A minibinder for an Acidilobus sugar isomerase protein

The target was the bifunctional glucose-6-phosphate/mannose-6-phosphate isomerase C-terminal domain-containing protein from Acidilobus, possibly represented here by a single domain.

Target sequence: MQSSSETRSRILKALSAARSLPRPELPNDVLIVSSPDAVAAAKVLYVGLLSAGSRASLVGPTEASVLIMPYREFPKVIIYALSQKDNRAVRAAEEAAILGSDVYFVAPPIHEVLEARISRYENVRRVEVPPEAPLMTMIFASLIWSPKPLGTRASRVQAELEALDGAVEWTEESYRDLIAEVSALQGFLAFYTPSVEPGARYLCQASGACHGALPLEELQRLSGEVAVLMETTAESHDYMDLELLASSRGLRLIKVLFNTDPLTAGVYSALFGALASGRVI

Starting binder, 66 residues: MEEVDEEEVEEFLERFGLTLEEVIQNLSLISYIVSKYPIESDEDIQLLRAIKKFLRREYRKYIRDN

Modelled complex:
Amino acid sequence: MQSSSETRSRILKALSAARSLPRPELPNDVLIVSSPDAVAAAKVLYVGLLSAGSRASLVGPTEASVLIMPYREFPKVIIYALSQKDNRAVRAAEEAAILGSDVYFVAPPIHEVLEARISRYENVRRVEVPPEAPLMTMIFASLIWSPKPLGTRASRVQAELEALDGAVEWTEESYRDLIAEVSALQGFLAFYTPSVEPGARYLCQASGACHGALPLEELQRLSGEVAVLMETTAESHDYMDLELLASSRGLRLIKVLFNTDPLTAGVYSALFGALASGRVI
Amino acid sequence: MEEVDEEEVEEFLERFGLTLEEVIQNLSLISYIVSKYPIESDEDIQLLRAIKKFLRREYRKYIRDN
Repeated sequence: MQSSSETRSRILKALSAARSLPRPELPNDVLIVSSPDAVAAAKVLYVGLLSAGSRASLVGPTEASVLIMPYREFPKVIIYALSQKDNRAVRAAEEAAILGSDVYFVAPPIHEVLEARISRYENVRRVEVPPEAPLMTMIFASLIWSPKPLGTRASRVQAELEALDGAVEWTEESYRDLIAEVSALQGFLAFYTPSVEPGARYLCQASGACHGALPLEELQRLSGEVAVLMETTAESHDYMDLELLASSRGLRLIKVLFNTDPLTAGVYSALFGALASGRVI
Repeated sequence: MEEVDEEEVEEFLERFGLTLEEVIQNLSLISYIVSKYPIESDEDIQLLRAIKKFLRREYRKYIRDN
């Protein structure tokens, strides 16, 4: 209970910090670049952009720098990093800047040498995320930055954004038994459907009991382990065959089903991850 | 902004052991060049931008003609 209250307070601080971060311009052809440890945040923006009909791409730093940017021009490149010494993310930022993109570099404080390297480029905007809970802050920021959908969905999404302060309590109440079950596990793997990859990755970065986060398509390759399945109602039907096969092989499956809009599901799944681990990172 | 001609680009690439044809046929080598070039001033950045502009233009000609 004390841990839950402290967890809620730290999540709300991350939300407050996220609301103060400068919003990027998001043209139709955005390249989103993320190191593996920041993918939870980058995926939220990616889903938001796709939901608005954007031609966005989400890739790792080496794929961006070696395979994509030499061949294609992007007006905007957004780079997410978490580690203080992320050389590959910094190299991708430098290459993007040299190749003429507007670059948005989103990370907590990084090593002074790397800060100096990216500060020399006028077309790189450095967005410094507070270091106390940088991943959760970036996850919230990614949702806040996402373009509005059209029509009545836009009004509903705006109301959800204004009510995010209550999302933690709602998640805790809605998933209380599952949070307790997952928090008690001694070892597990987390499997995800696309829109809730943020939650699986967050959970495994925050919980020492998680041995890895994998796409749900990988479920058939494992045996003899506890599997936490993170899914949305919109995606879950596509995976029923894999779940039946895994169950027939004796895997213990714990299904966490998010009955929320895919646009916001990534954030709710990350809130689940913070509550189940008791850690806000 | 300074432009570069083919001879200047060929001379530049020789410092990396590369020919113009090699880079045009494999633009991923731009990433190698950027990673190895010591950027010390704005002039270095403008040179790399000029080199990149030339290489992309020649690449477009190459794929158009082949």

All structures and binding effects described here were predicted by a model, and experiments might show something different.

The first step made the edit E40S in a binder loop, where the glutamate only grazed the target's R120. The prediction was essentially unchanged, and the starting sequence remained the working design. Serine made the same marginal contact, suggesting that the negative charge had contributed little despite the nearby arginine.

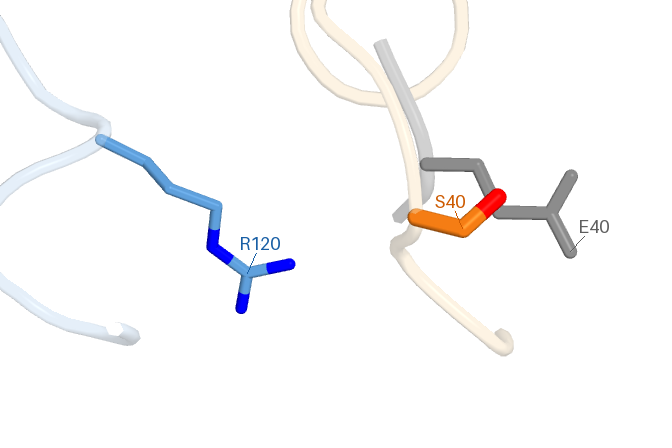
E40S beside target R120, with the old side chain in gray, the new one in orange and target residues in blue. Here and below, any dashes link polar atoms that lie close in one sampled model; the text goes by what most predictions agree on, which may be fewer bonds.

The second step combined R49D and R56I in the binder's fourth helix. R49 had hydrogen-bonded to the target's N123 and the backbone of A97 while resting against I98. R56 had hydrogen-bonded to the backbone of target M69 and P70 and lay against E73 in a salt bridge. The pair ranked worse and was dropped. The variant could not be placed reliably, so its contacts were unknown. Neither aspartate nor isoleucine can donate side-chain hydrogen bonds to backbone carbonyls as arginine does, a plausible cause, although the loss could not be assigned to either edit.

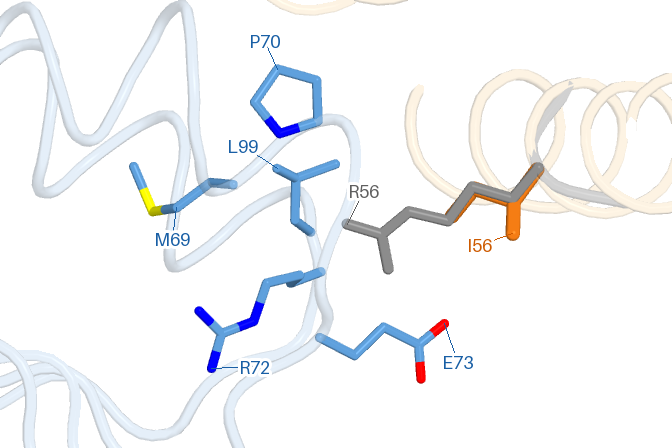
R56I near target M69, P70, R72, E73 and L99, with the variant laid onto the earlier design's pose.

Next came Y59S, farther along the same helix, replacing a tyrosine that leaned against the target's Y71. The variant ranked about level and was not kept. Serine had no lasting contact with the target. Elsewhere, binder S28 gained hydrogen bonds to Y71, and binder K52 lost its bond to the backbone of target L99. The contact between the tyrosines was apparently dispensable, or else the other shifts offset its removal.

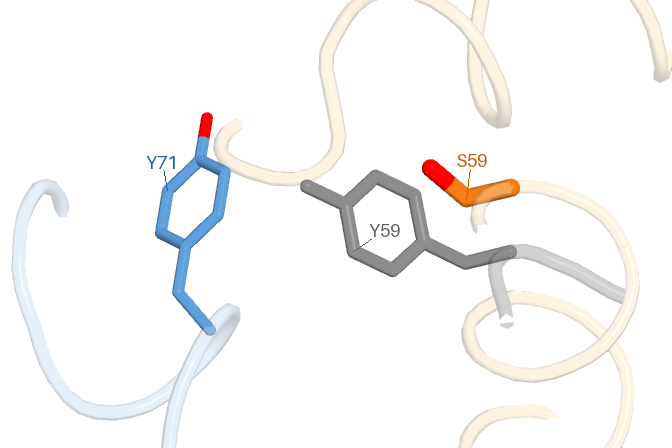
Y59S and the target's Y71.

The fourth step, R49K, exchanged the arginine that reached target A97, I98 and N123 for another long, positive residue. The prediction showed neither gain nor loss, and arginine stayed. Lysine still lay against I98 but made neither hydrogen bond, and binder V34 lost contact with target E95. Those hydrogen bonds thus seemed less important than their appearance suggested. The hydrocarbon stem or the positive charge, which both residues share, may have been enough.

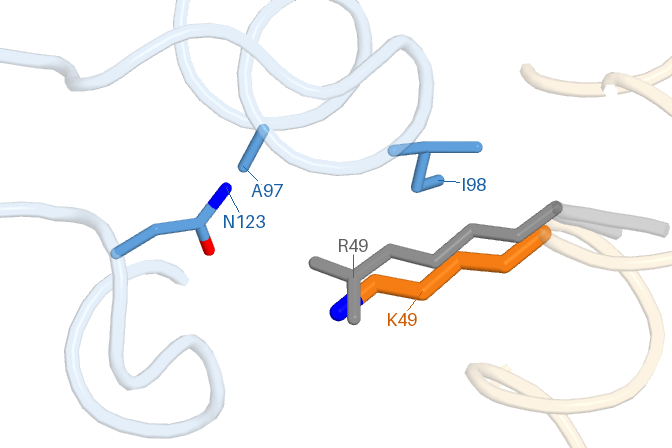
R49K with target A97, I98 and N123.

In the binder's third helix, L27E replaced a leucine that nestled against the target's P70 and Y71 and hydrogen-bonded to Y71 through its own backbone. The edit was predicted to destabilize the complex and was set aside. No dependable binding geometry emerged for the variant. Proline and tyrosine rings offer a largely nonpolar surface, and a carboxylate placed there would probably give up water without finding a compensating charge.

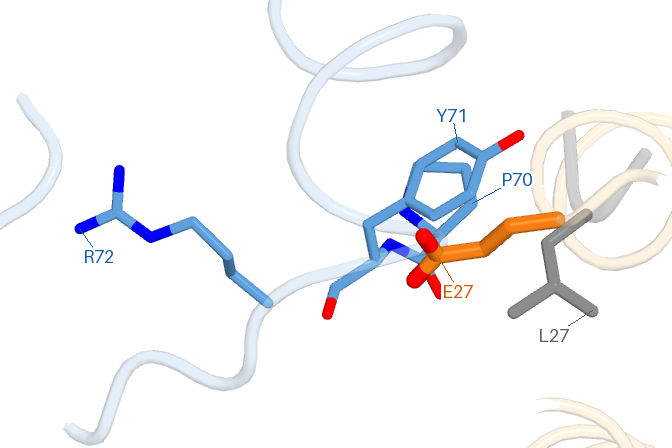
L27E near target P70, Y71 and R72, with the variant superimposed on the earlier design's pose.

The sixth step, N26R, changed the adjacent loop residue, an asparagine that only brushed target Y71. It came out neither ahead nor behind in the prediction, leaving the working design as it was. The modelled placement was uncertain, however, so the arginine's contacts could not be read, and the result gave only weak evidence that this position was tolerant.

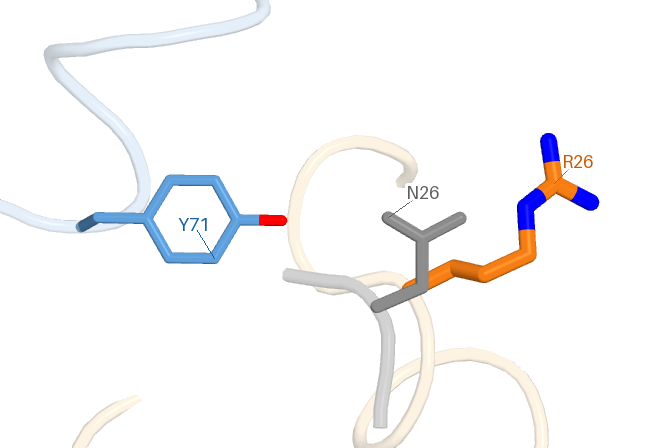
N26R and the target's Y71.

N26K was then paired with R49F, altering both the asparagine at the edge of target Y71 and the arginine beside A97, I98 and N123. This variant came out behind in the prediction and was discarded. Again the binder had no trustworthy position on the target. Since arginine at 26 and lysine at 49 had each been neutral, the rigid, uncharged ring at 49 was the likelier cause, but R49F was never tested alone.

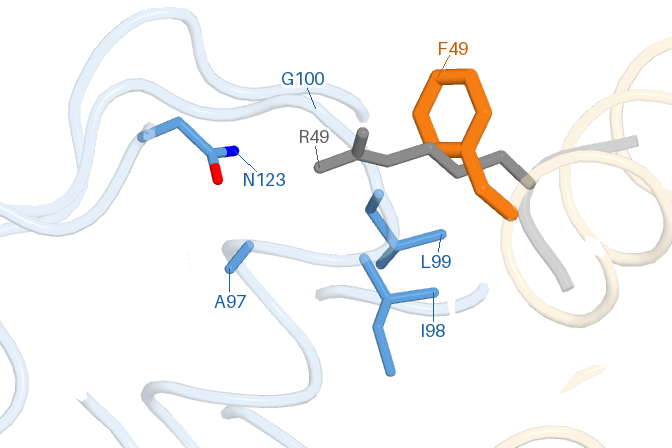
R49F with target A97, I98, L99, G100 and N123.

The eighth step, R60T, removed an arginine in the fourth helix that formed a salt bridge with target E73. The ranking held steady, and the edit was not adopted. Threonine made no persistent contact. Binder R56 gained a hydrogen bond to the backbone of target Y71 and no longer lay closely against E73, while binder I39 lost its packing with target R120. R56 retained its own salt bridge to E73, which may have made that of R60 redundant.

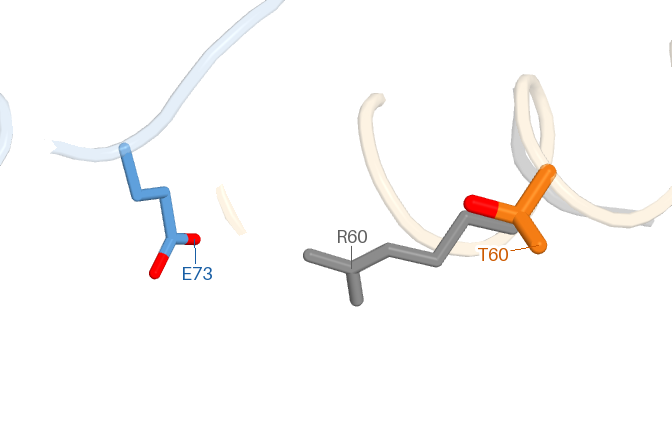
R60T and the target's E73.

S28H enlarged a third-helix serine that touched target V66 and hydrogen-bonded to its backbone. There was no appreciable predicted change, so serine stayed. Histidine kept the contact with V66 and lost the hydrogen bond, but its own backbone bonded to target Y71. Binder I39 again lost its packing with R120. The site evidently accommodated a larger residue without rewarding it.

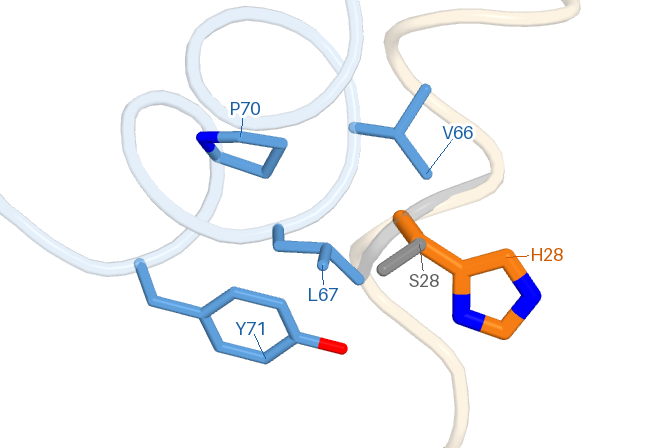
S28H among target V66, L67, P70 and Y71.

The tenth step was K52F, in the fourth helix. The lysine had rested against target L99 and hydrogen-bonded to its backbone. The edit was predicted to stabilize the complex greatly, and the variant became the working design. Phenylalanine gave up the hydrogen bond but covered both I98 and L99. These neighboring hydrophobic side chains probably suited a broad nonpolar ring better than a flexible chain with a charged tip.

Around the new ring, other contacts shifted. Binder S28 gained hydrogen bonds to target Y71, I45 took over from I39 in packing against target R120, and R56 loosened its packing with E73. The same S28 bonds had appeared with Y59S without any net benefit, so burial of nonpolar surface was the more persuasive explanation.

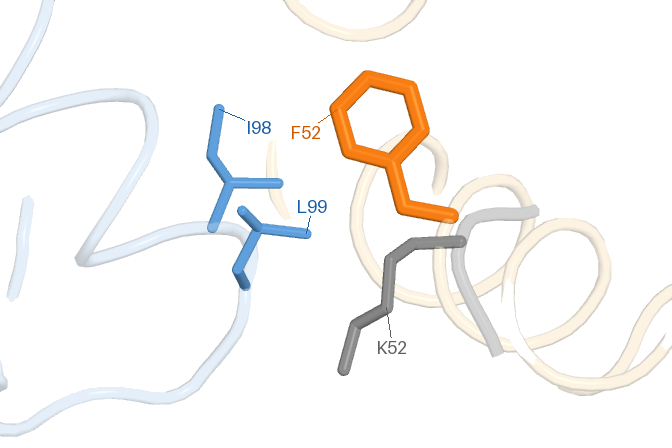
K52F with target I98 and L99.

On this background, L27K and F52L together replaced the leucine against target P70 and Y71 and the phenylalanine over I98 and L99. The result was a large predicted loss, and the working design was retained. K27 preserved the leucine's contacts and even added a hydrogen bond to the backbone of P70, whereas L52 touched only L99. The bonds from binder S28 to Y71 disappeared, as did the packing of I45 with R120. Poorer coverage of I98 and a charge beside the target's rings were both plausible costs, and this step could not separate them.

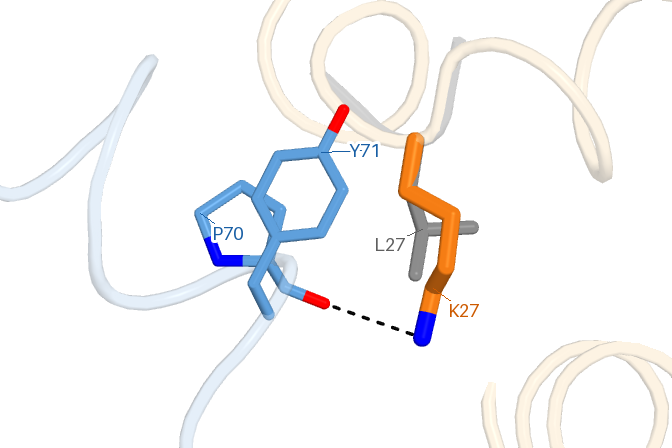
L27K beside target P70 and Y71.

The twelfth step joined S28G with D42Q. S28 had touched target V66 and hydrogen-bonded to both V66 and Y71, while D42, in the fourth helix, had no regular partner on the target. The combination ranked better, and both edits entered the working design. Glycine only skimmed V66, P70 and Y71, but binder I30 now settled against target P70, E95 and L99, and binder S31 lost its hydrogen bond to E95. Q42 hydrogen-bonded to the backbone of target R120.

Removing the serine side chain may have let the third helix sit differently, and glutamine offered a longer reach and a hydrogen-bond donor that aspartate lacked. Either edit, or both, could have produced the predicted gain.

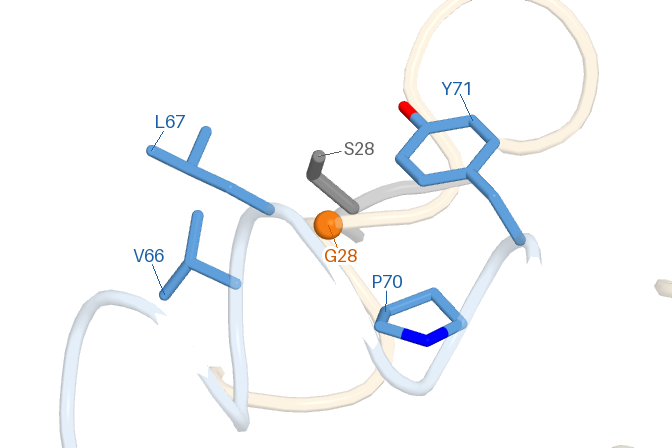
S28G among target V66, L67, P70 and Y71.

I45D followed, replacing a fourth-helix isoleucine that lay against the target's R120 and Y121. The variant fell far behind in the prediction and was rejected. Aspartate still touched Y121 but made no salt bridge with R120. Binder Q42 lost its bond to R120, and binder R49 lost a salt bridge it had acquired with target E122, although the backbone of binder E40 gained a bond to R120. The isoleucine had probably used the arginine's hydrocarbon stem and the tyrosine ring as a nonpolar seat, which a short, charged side chain filled poorly.

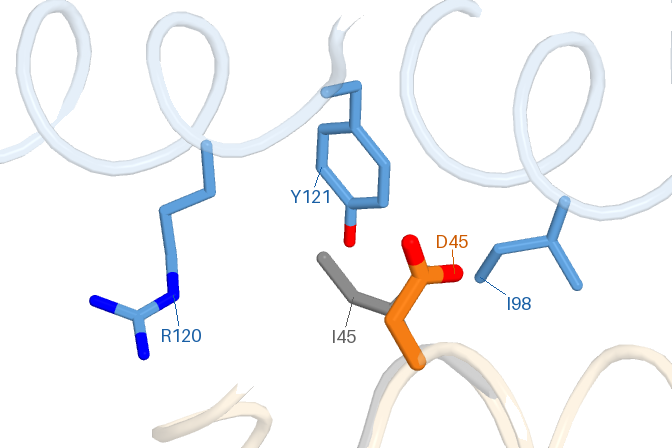
I45D with target I98, R120 and Y121.

The fourteenth step combined S31T in the third helix with I51S in the fourth. S31 at this stage hydrogen-bonded to target S65 and sat against S65 and V66, while I51 had no sustained target contact. The pair ranked worse and was not carried forward. T31 kept the V66 contact and bonded to E95 and the backbone of S65, and S51 stayed clear of the target. Binder I39 regained packing with R120, while R56 lost a bond to the backbone of target R72. These contacts did not clearly explain the result. Threonine's branching may have crowded the site, or losing isoleucine may have weakened the binder's own fold.

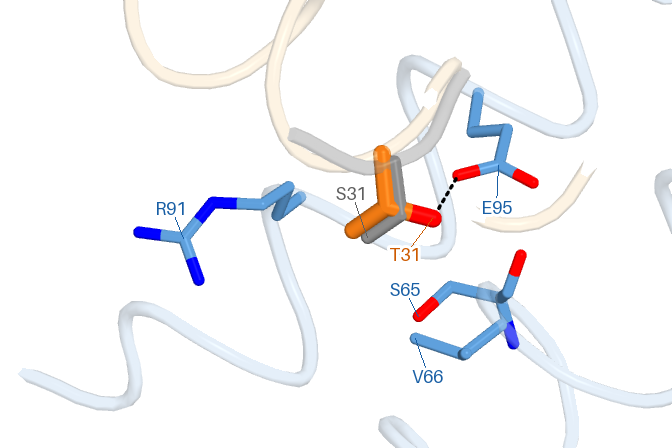
S31T with target S65, V66, R91 and E95.

The best design overall was the one from the twelfth step, carrying S28G, D42Q and K52F. It ranked far better than the starting binder, and its interface was predicted with confidence.

Final sequence: MEEVDEEEVEEFLERFGLTLEEVIQNLGLISYIVSKYPIESQEDIQLLRAIFKFLRREYRKYIRDN

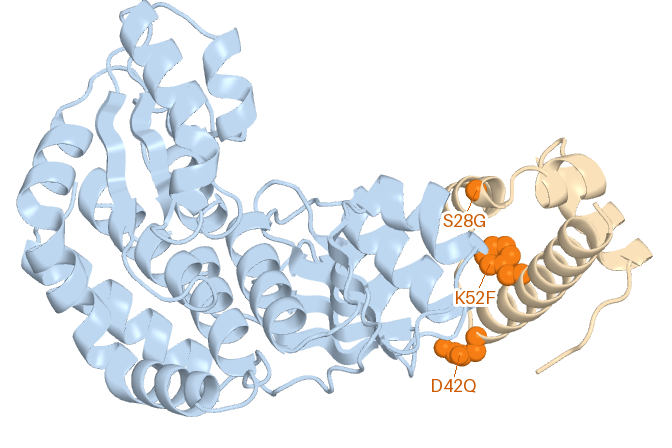
The whole final complex, with the target in pale blue, the binder in pale orange and the side chains that differ from the start as orange spheres.

The predictions favored a binder that covered the target's nonpolar surfaces: phenylalanine at binder position 52 over target I98 and L99, isoleucine at 45 against R120 and Y121, and leucine at 27 against P70 and Y71. Binder I30 and L48 extended this packing, though neither was varied. Glycine at 28 and glutamine at 42 were favored as a pair. Position 49 accepted either long, positive residue, and R56 linked the target's backbone to E73, although its importance was never isolated. Single edits at 40, 59 and 60, and less certainly at 26, made little difference.

The predictions argued against acidic residues at 27 and 45. On the weaker evidence of paired edits, they also favored keeping a long, positive side chain at 49, the arginine at 56, the ring at 52, and S31 and I51 as they were. Close nonpolar fit appeared to be a better guide to this target than the addition of hydrogen bonds.